# Fitting a minibinder to a DUF5069 domain-containing protein

The binder covers a mostly helical surface of its target, a DUF5069 domain-containing protein, where aromatic and aliphatic side chains lie among charged ones.

Target sequence: MNKEHLQSLARDLRKTPPRSPRETLGGFVIAARMLDKARADLMGINGEYNFYPCGLGAYFWKFIGLDAQKFKDFVATGATDGEADAWIRENAVVKDKLAIIRWNNEMVGLRLCDLADQVQEYFATYIPRFCKPPSKVKFFFDVYDVEEGVL

Starting binder, 65 residues: MSDDSDLSIKDYLLSAFKEWLKDKAENKGLEELFDEEKDDEEIVKKLMALMSEEEKEEFLKSFLK

Structure prediction before any mutation:
Amino acid sequence: MNKEHLQSLARDLRKTPPRSPRETLGGFVIAARMLDKARADLMGINGEYNFYPCGLGAYFWKFIGLDAQKFKDFVATGATDGEADAWIRENAVVKDKLAIIRWNNEMVGLRLCDLADQVQEYFATYIPRFCKPPSKVKFFFDVYDVEEGVL
Amino acid sequence: MSDDSDLSIKDYLLSAFKEWLKDKAENKGLEELFDEEKDDEEIVKKLMALMSEEEKEEFLKSFLK
Repeated sequence: MNKEHLQSLARDLRKTPPRSPRETLGGFVIAARMLDKARADLMGINGEYNFYPCGLGAYFWKFIGLDAQKFKDFVATGATDGEADAWIRENAVVKDKLAIIRWNNEMVGLRLCDLADQVQEYFATYIPRFCKPPSKVKFFFDVYDVEEGVL
Repeated sequence: MSDDSDLSIKDYLLSAFKEWLKDKAENKGLEELFDEEKDDEEIVKKLMALMSEEEKEEFLKSFLK
């Protein structure tokens, strides 16, 4: 583990949220957020954010065909954003540009009203408590961005 | 490609919430709710009624965070 590089690159997630799930790395949404969580986990400054397991992350790793632990091992070397971007492009199983674009658009465009009723009921209790103002939340990724102050 | 490569995020979210609820039911000794072969919606409704607000918050945060 390259602690000196990680210390300079890691965001203290006890104080500041990770990057928005809308931000791309290696061409994929969510990936920049995962890099922030990996760095913070390695440095013990992740607070309430979990690199692995987490629900969103588990879906992400499955889609792109990457082992979460292999990504974390690479990040432990002190990889920069540019190096992590290149690593993801090299190692992701999903290479087809149209498939990546389509998936990114599906994730960004996922509305809360498109979710199963049971899932919507959970968000209906969560959003008023944690997303201020709740009226800004229309898309699934807005749950993250409104709570975390990006929107 | 895995068999799950066709799973939409919508279906994945629903499955993940049901799995999380199942785990909580087991920890509370409520696994009989799943043995009744009832509608999943009815099981979710009963579990939600038995959970404190703090427990409901824990579900959402552990999935989202």

Binder helix 1 rests against target Tyr59, Leu110 and Val119. Helix 4 covers target Tyr122, Tyr126 and Phe130, and the binder's last residue reaches target Lys37 and Tyr49.

Every structure and binding outcome here is a computer prediction, with nothing measured. Each candidate is made from, and compared with, the best design so far, called the baseline.

## E57W, L60E and K65I

Q: What follows from E57W and L60E in helix 4, with K65I at the tail?

A: The combination is predicted to be deleterious. In the baseline, Glu57 forms a salt bridge with target Arg129, Leu60 lies against target Tyr122 and Tyr126, and Lys65 pairs with target Glu48 and Glu147. The candidate cannot be placed reliably, so lost charge pairs and a carboxylate among aromatic rings are only plausible causes.

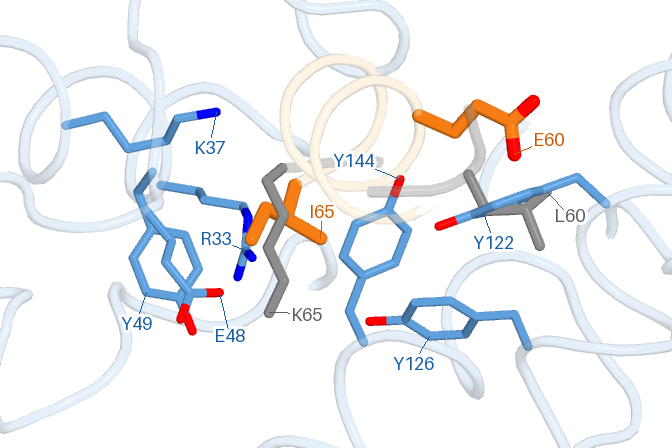
K65I and L60E near target Glu48, Tyr49, Tyr122 and Tyr126, with old side chains gray, new ones orange and target residues blue. Each close-up shows one of several predicted models, with close polar atoms joined by dashes; only those that persist from model to model count as bonds in the text.

## L21F and L60I

Q: How do the hydrophobic exchanges L21F and L60I fare?

A: They are predicted to be neutral. In helix 1, Phe21 meets target Tyr122, which Leu21 only grazes, while Ile60 keeps leucine's tyrosine partners. Binder Leu64 loses its backbone hydrogen bond to target Tyr144, perhaps offsetting the added packing.

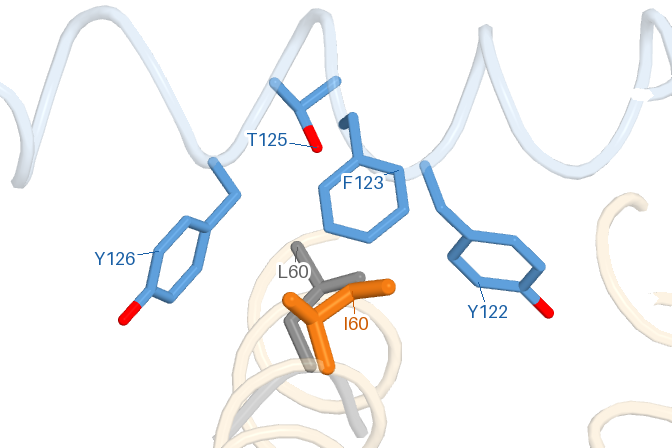
L60I beside target Tyr122, Phe123 and Tyr126.

## K10Y and L13V

Q: What do K10Y and L13V do in helix 1?

A: A deleterious effect is predicted. Baseline Lys10 lies against target Asp114, and Leu13 brushes target Leu110, Leu115 and Phe140. No dependable structure emerges, but removing a positive charge near an acid, or shortening a hydrophobic side chain, could be costly.

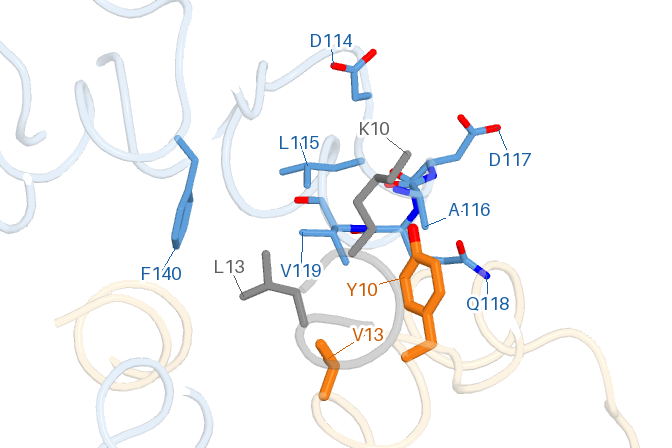
K10Y and L13V laid onto the earlier pose, near target Asp114, Leu115 and Phe140.

## D4L and L21Y

Q: Do D4L, in the opening loop, and L21Y make a difference?

A: Their predicted effect is neutral. Position 4 has no lasting partner before or after, and Tyr21 gives up leucine's faint contact with target Tyr122. Gains elsewhere, including binder Lys56 against that tyrosine, come with losses, including binder Leu14 against target Ala116.

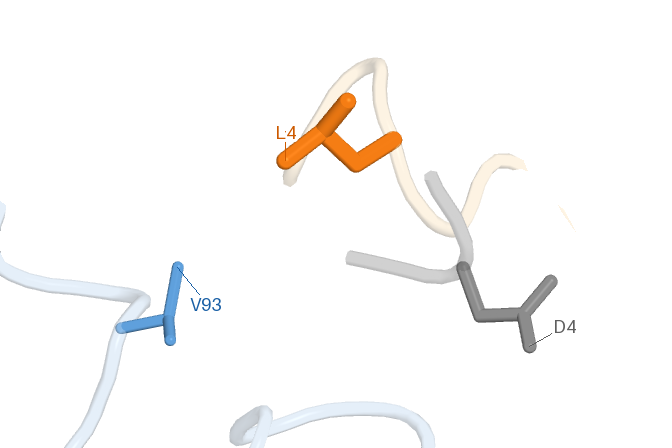
D4L near target Val93, with the old binder laid onto the new pose.

## L13I and K65N

Q: What happens when L13I accompanies K65N?

A: The pair is predicted to be neutral. Ile13 settles against target Val119 and Phe140, where leucine's contacts are light. Asn65 loses lysine's salt bridges but keeps target Lys37 and Tyr49 as partners and adds a backbone hydrogen bond with target Asn50. These changes may cancel.

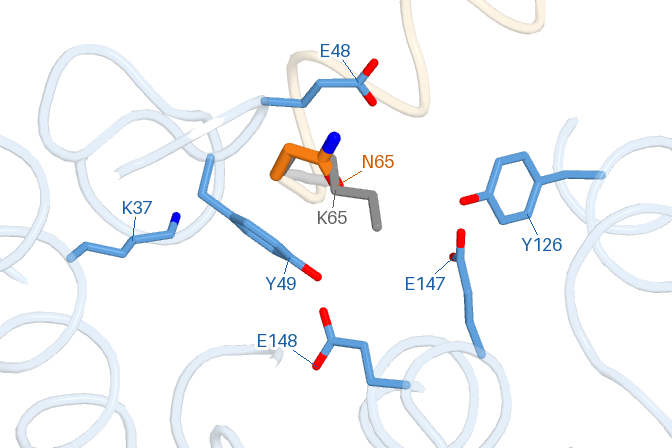
K65N among target Lys37, Glu48, Tyr49 and Glu147.

## E53Q and K56R

Q: How does helix 4 respond to E53Q and K56R?

A: Together they are predicted to be beneficial, and this candidate becomes the baseline. Neither original residue holds a steady contact. Arg56 now lies against target Tyr122, as do binder Met51 and Phe59, and Gln53 skims target Thr125. Arginine's flat, charged end suits an aromatic ring, although neither substitution is tested alone.

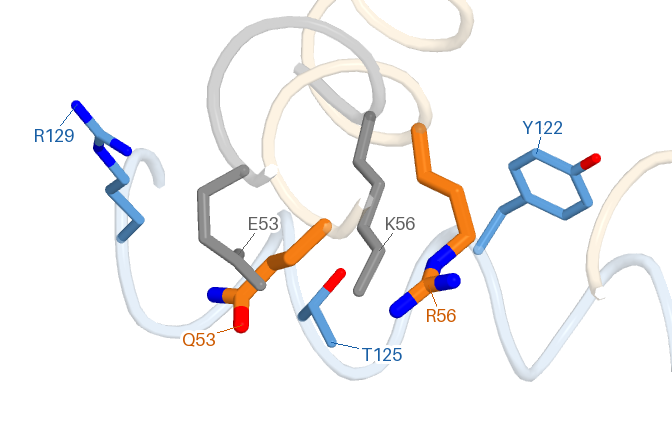
E53Q and K56R beside target Tyr122, Thr125 and Arg129.

## D6W, M48I and L60Y

Q: What comes of combining D6W, M48I and L60Y?

A: The prediction is deleterious. In helix 3, Met48 contacts target Glu121 and Tyr122, whereas Ile48 scarcely reaches target Gln118. Tyr60 keeps target Tyr122 but trades Phe123 and Tyr126 for Gln118, and loop position 6 stays unengaged. The binder shifts and sheds some helix 1 contacts, possibly because tyrosine fits poorly in leucine's place.

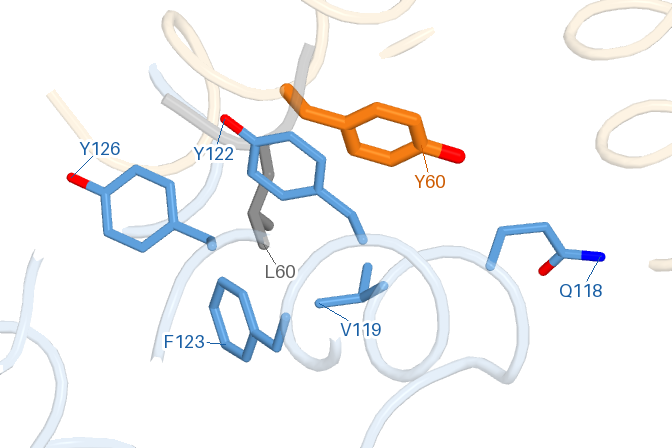
L60Y among target Gln118, Tyr122, Phe123 and Tyr126.

## S52T

Q: Does S52T, in the loop before helix 4, matter?

A: It is predicted to be neutral. Neither serine nor threonine keeps hold of the target, so the extra methyl group probably has nothing to act on.

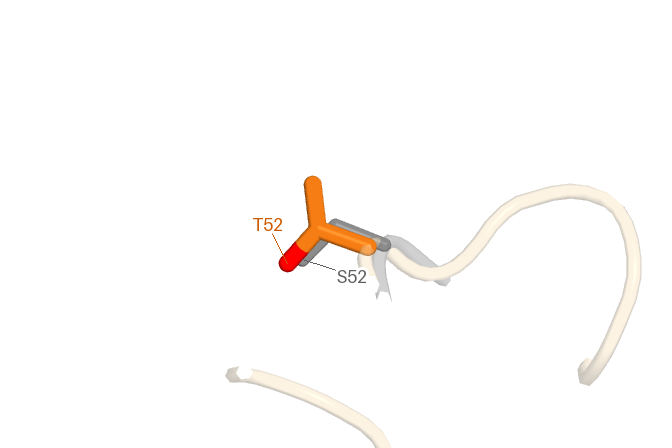
S52T, with no target residue close enough to draw.

## W20T, K61R and K65V

Q: What is the net effect of W20T, K61R and K65V?

A: This set is predicted to be deleterious. In helix 1, Trp20 covers target Pro53, Cys54 and Gly55, while Thr20 only grazes the glycine. Val65 keeps its backbone bonds but loses the salt bridge to target Glu147. Arg61 turns lysine's faint contacts into salt bridges with target Glu48 and Glu147 and a hydrogen bond to target Tyr126, yet the losses apparently outweigh these gains.

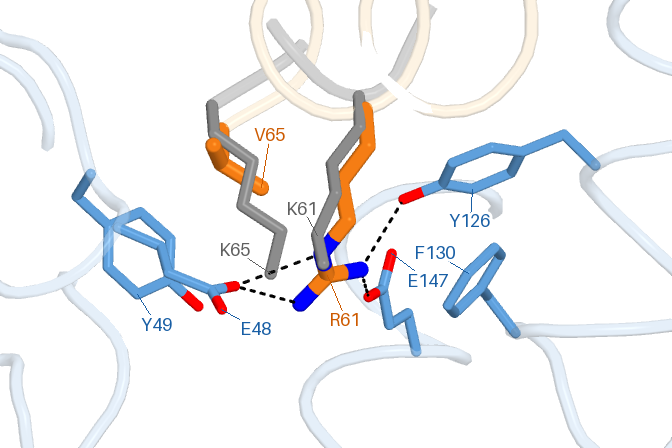
K65V and K61R near target Glu48, Tyr49, Tyr126 and Glu147.

## I9L and W20F

Q: How do I9L and W20F compare with the baseline?

A: A neutral result is predicted. Ile9 touches target Glu106 and Leu110; Leu9 nestles among target Tyr59, Met107, Leu110 and Phe140, with a backbone hydrogen bond to the tyrosine. Phe20, however, loses tryptophan's contacts, so a loss may mask a gain. Neither substitution is kept here.

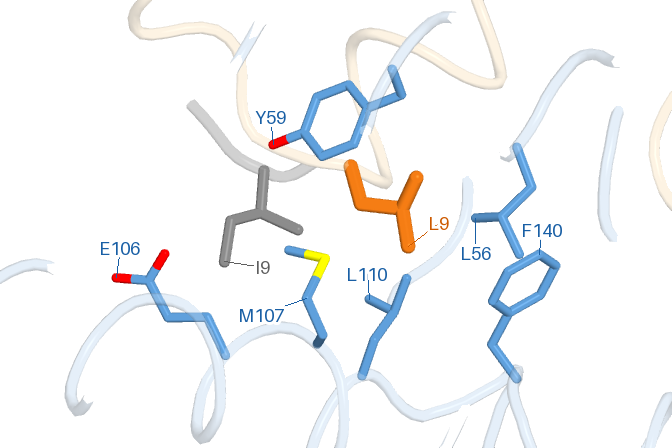
I9L among target Tyr59, Met107, Leu110 and Phe140.

## K65H

Q: What does K65H do alone?

A: It is predicted to be neutral and is not adopted here. His65 exchanges the salt bridge with target Glu147 for a hydrogen bond to target Glu48. Backbone bonds to target Lys37 and Asn50 and packing on target Tyr49 persist, which may explain the tolerance.

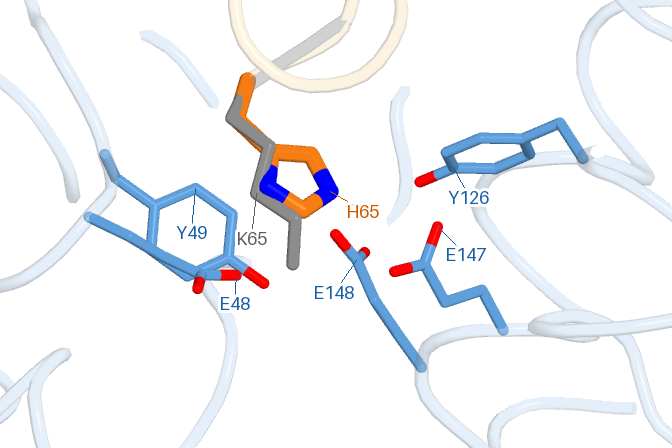
K65H beside target Glu48, Tyr49 and Glu147.

## L13P and L60M

Q: Where do L13P and L60M lead?

A: They are predicted to be deleterious. Pro13 still touches target Tyr59, while Met60 trades target Phe123 and Tyr126 for Val119. The binder moves, its Phe17 leaves target Val119 and Tyr122, and its Glu41 approaches the like-charged target Asp117. Proline lacks a backbone amide hydrogen and may distort helix 1, though methionine could contribute too.

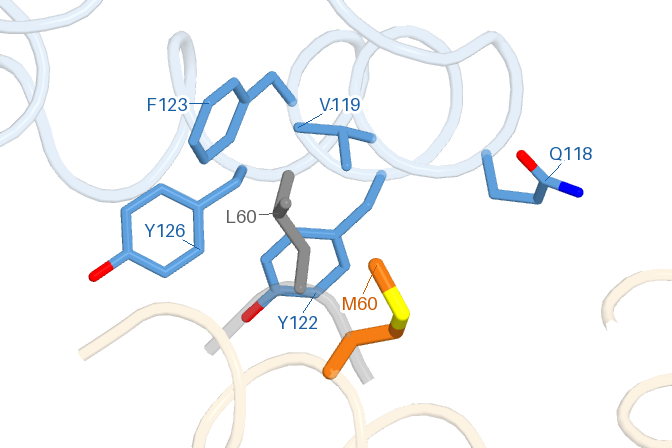
L60M among target Val119, Tyr122, Phe123 and Tyr126.

## L21R and L47Y

Q: What results from L21R in helix 1 and L47Y in helix 3?

A: The predicted effect is deleterious. Both leucines make only glancing contact with target Tyr122, and the candidate has no trustworthy placement, so the contacts leave the result unexplained.

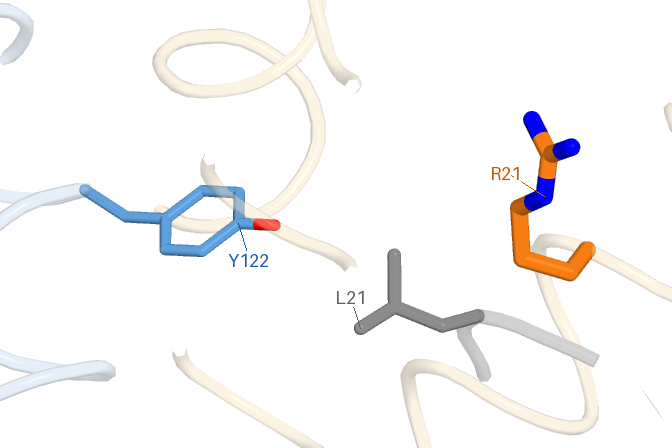
L21R laid onto the earlier pose, near target Tyr122.

## D6N and W20F

Q: How does W20F fare alongside D6N?

A: This pairing is predicted to be deleterious. Position 6 again has no steady partner. Phe20 keeps target Cys54 and Gly55 but loses Pro53, and binder Leu64 leaves target Phe140. The smaller ring may carry a cost that I9L offsets in the earlier pairing, but W20F is never isolated.

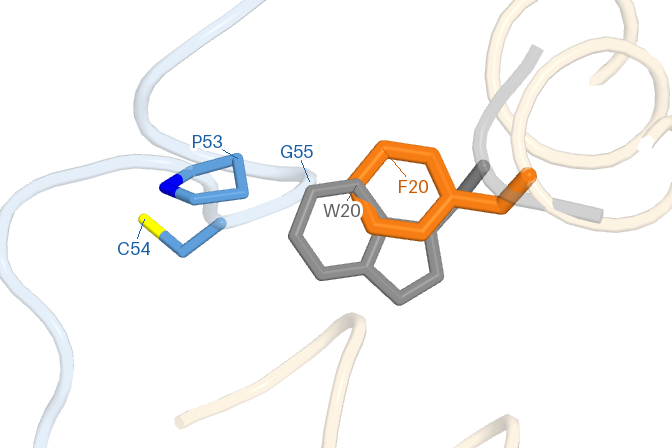
W20F beside target Pro53, Cys54 and Gly55.

## I9L, L14F and K65H

Q: What happens when I9L, L14F and K65H come together?

A: The trio is predicted to be strongly beneficial, and all three enter the baseline. Leu9 reaches target Leu56, Tyr59, Met107 and Phe140 as well as Leu110, and the backbones of binder Leu7 and Leu9 bond to that tyrosine. Phe14 keeps leucine's contact with target Ala116 and adds Gln118. His65 replaces the salt bridge to target Glu147 with a hydrogen bond.

Better seating of helix 1 is a reasonable inference, even though binder Trp20 leaves target Pro53 and Cys54. Only L14F is previously untried, but the benefit may depend on the combination.

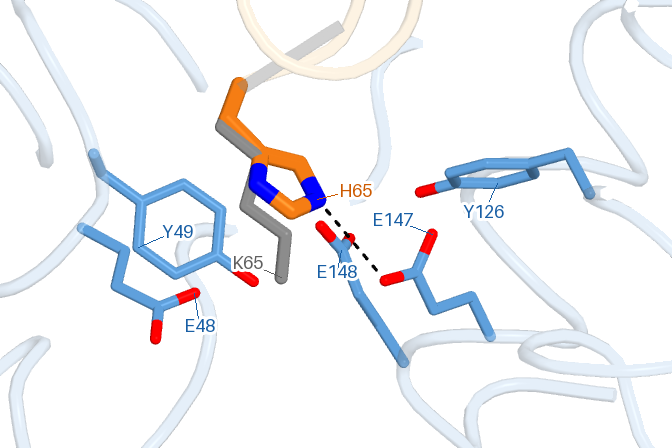
K65H near target Glu48, Tyr49 and Glu147.

## E57I

Q: What is the effect of E57I in helix 4?

A: The prediction is neutral, so Glu57 stays. Isoleucine gives up the salt bridge with target Arg129, still touches that residue and target Phe130, and adds target Thr125 and Tyr126. Broader packing seems to compensate for the charge pair.

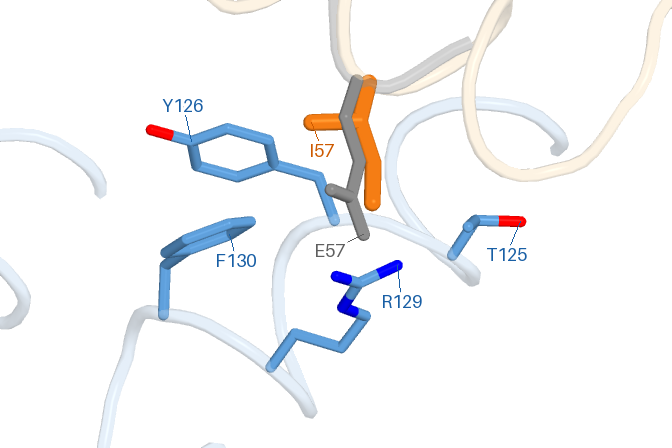
E57I beside target Thr125, Tyr126, Arg129 and Phe130.

## L13T, Q53H and F63Y

Q: How does the design take L13T, Q53H and F63Y?

A: They are predicted to be strongly deleterious. Baseline Leu13 and Phe63, from helices 1 and 4, both contact target Phe140, and neither replacement does. Thr13 hydrogen-bonds to the backbone of target Asp114, Tyr63 bonds to target Tyr59, and His53 loses a faint contact with target Arg129.

The binder shifts, and its Leu7 and Leu9 lose their backbone bonds to target Tyr59. New hydroxyl groups in a hydrophobic patch may favor this rearrangement, though their separate effects are unknown.

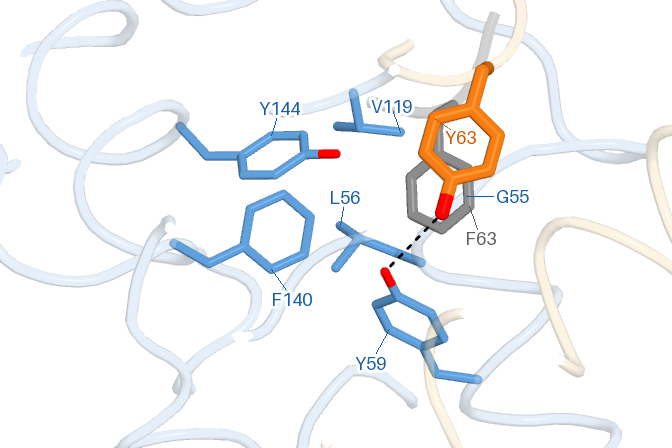
F63Y among target Gly55, Leu56, Tyr59, Val119 and Phe140.

## M48S

Q: What does M48S do in helix 3?

A: It is predicted to be beneficial and joins the baseline. Ser48 drops methionine's contact with target Glu121, retains target Gln118 and Tyr122, and gains a backbone hydrogen bond to the tyrosine. Binder Phe14 loses target Gln118. A small side chain may let the backbone approach more closely, which also fits the bulkier Ile48 making no such bond earlier.

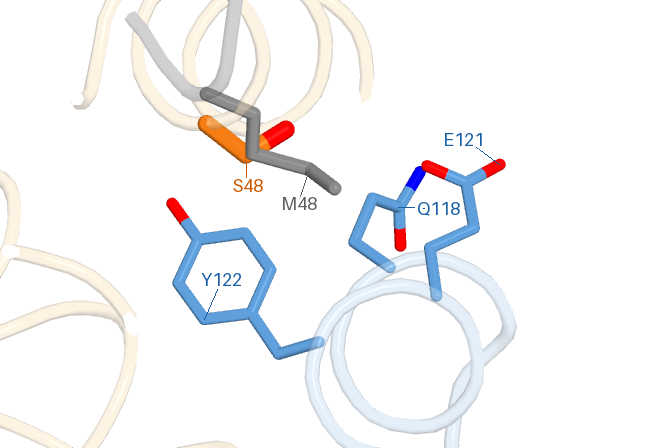
M48S beside target Gln118, Glu121 and Tyr122.

## The resulting design

The best design carries I9L, L14F, M48S, E53Q, K56R and K65H. It is predicted to bind far better than the starting binder, and its interface is modelled with confidence.

Final sequence: MSDDSDLSLKDYLFSAFKEWLKDKAENKGLEELFDEEKDDEEIVKKLSALMSQEEREEFLKSFLH

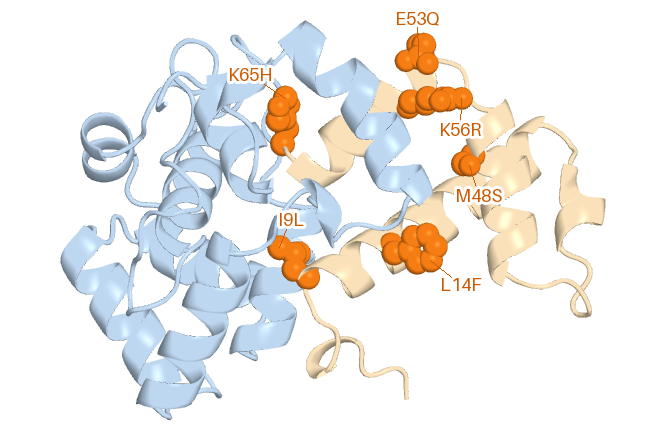
The final complex, with the target pale blue, the binder pale orange and side chains that differ from the start as orange spheres.

## What this target wants

The predictions favor hydrophobic side chains around target Phe140, supplied by binder Leu9, Leu13, Phe63 and Leu64. Binder Phe14, against target Ala116, is favored in company with Leu9 and His65.

Target Tyr122 is a second hub, gathering binder Phe17, Trp20, Ser48, Met51, Arg56 and Leu60. Here the predictions favor a small residue at binder position 48, an aliphatic one at 60, and Arg56 together with Gln53. Binder position 57 accepts glutamate or isoleucine, and position 65 accepts several polar residues that preserve its backbone bonds.

The substitutions to avoid are less certain, because each comes with others. The predictions disfavor candidates with proline, valine or threonine at binder position 13, tyrosine at 63, or glutamate, tyrosine or methionine at 60, and none that shrinks Trp20 improves on its baseline.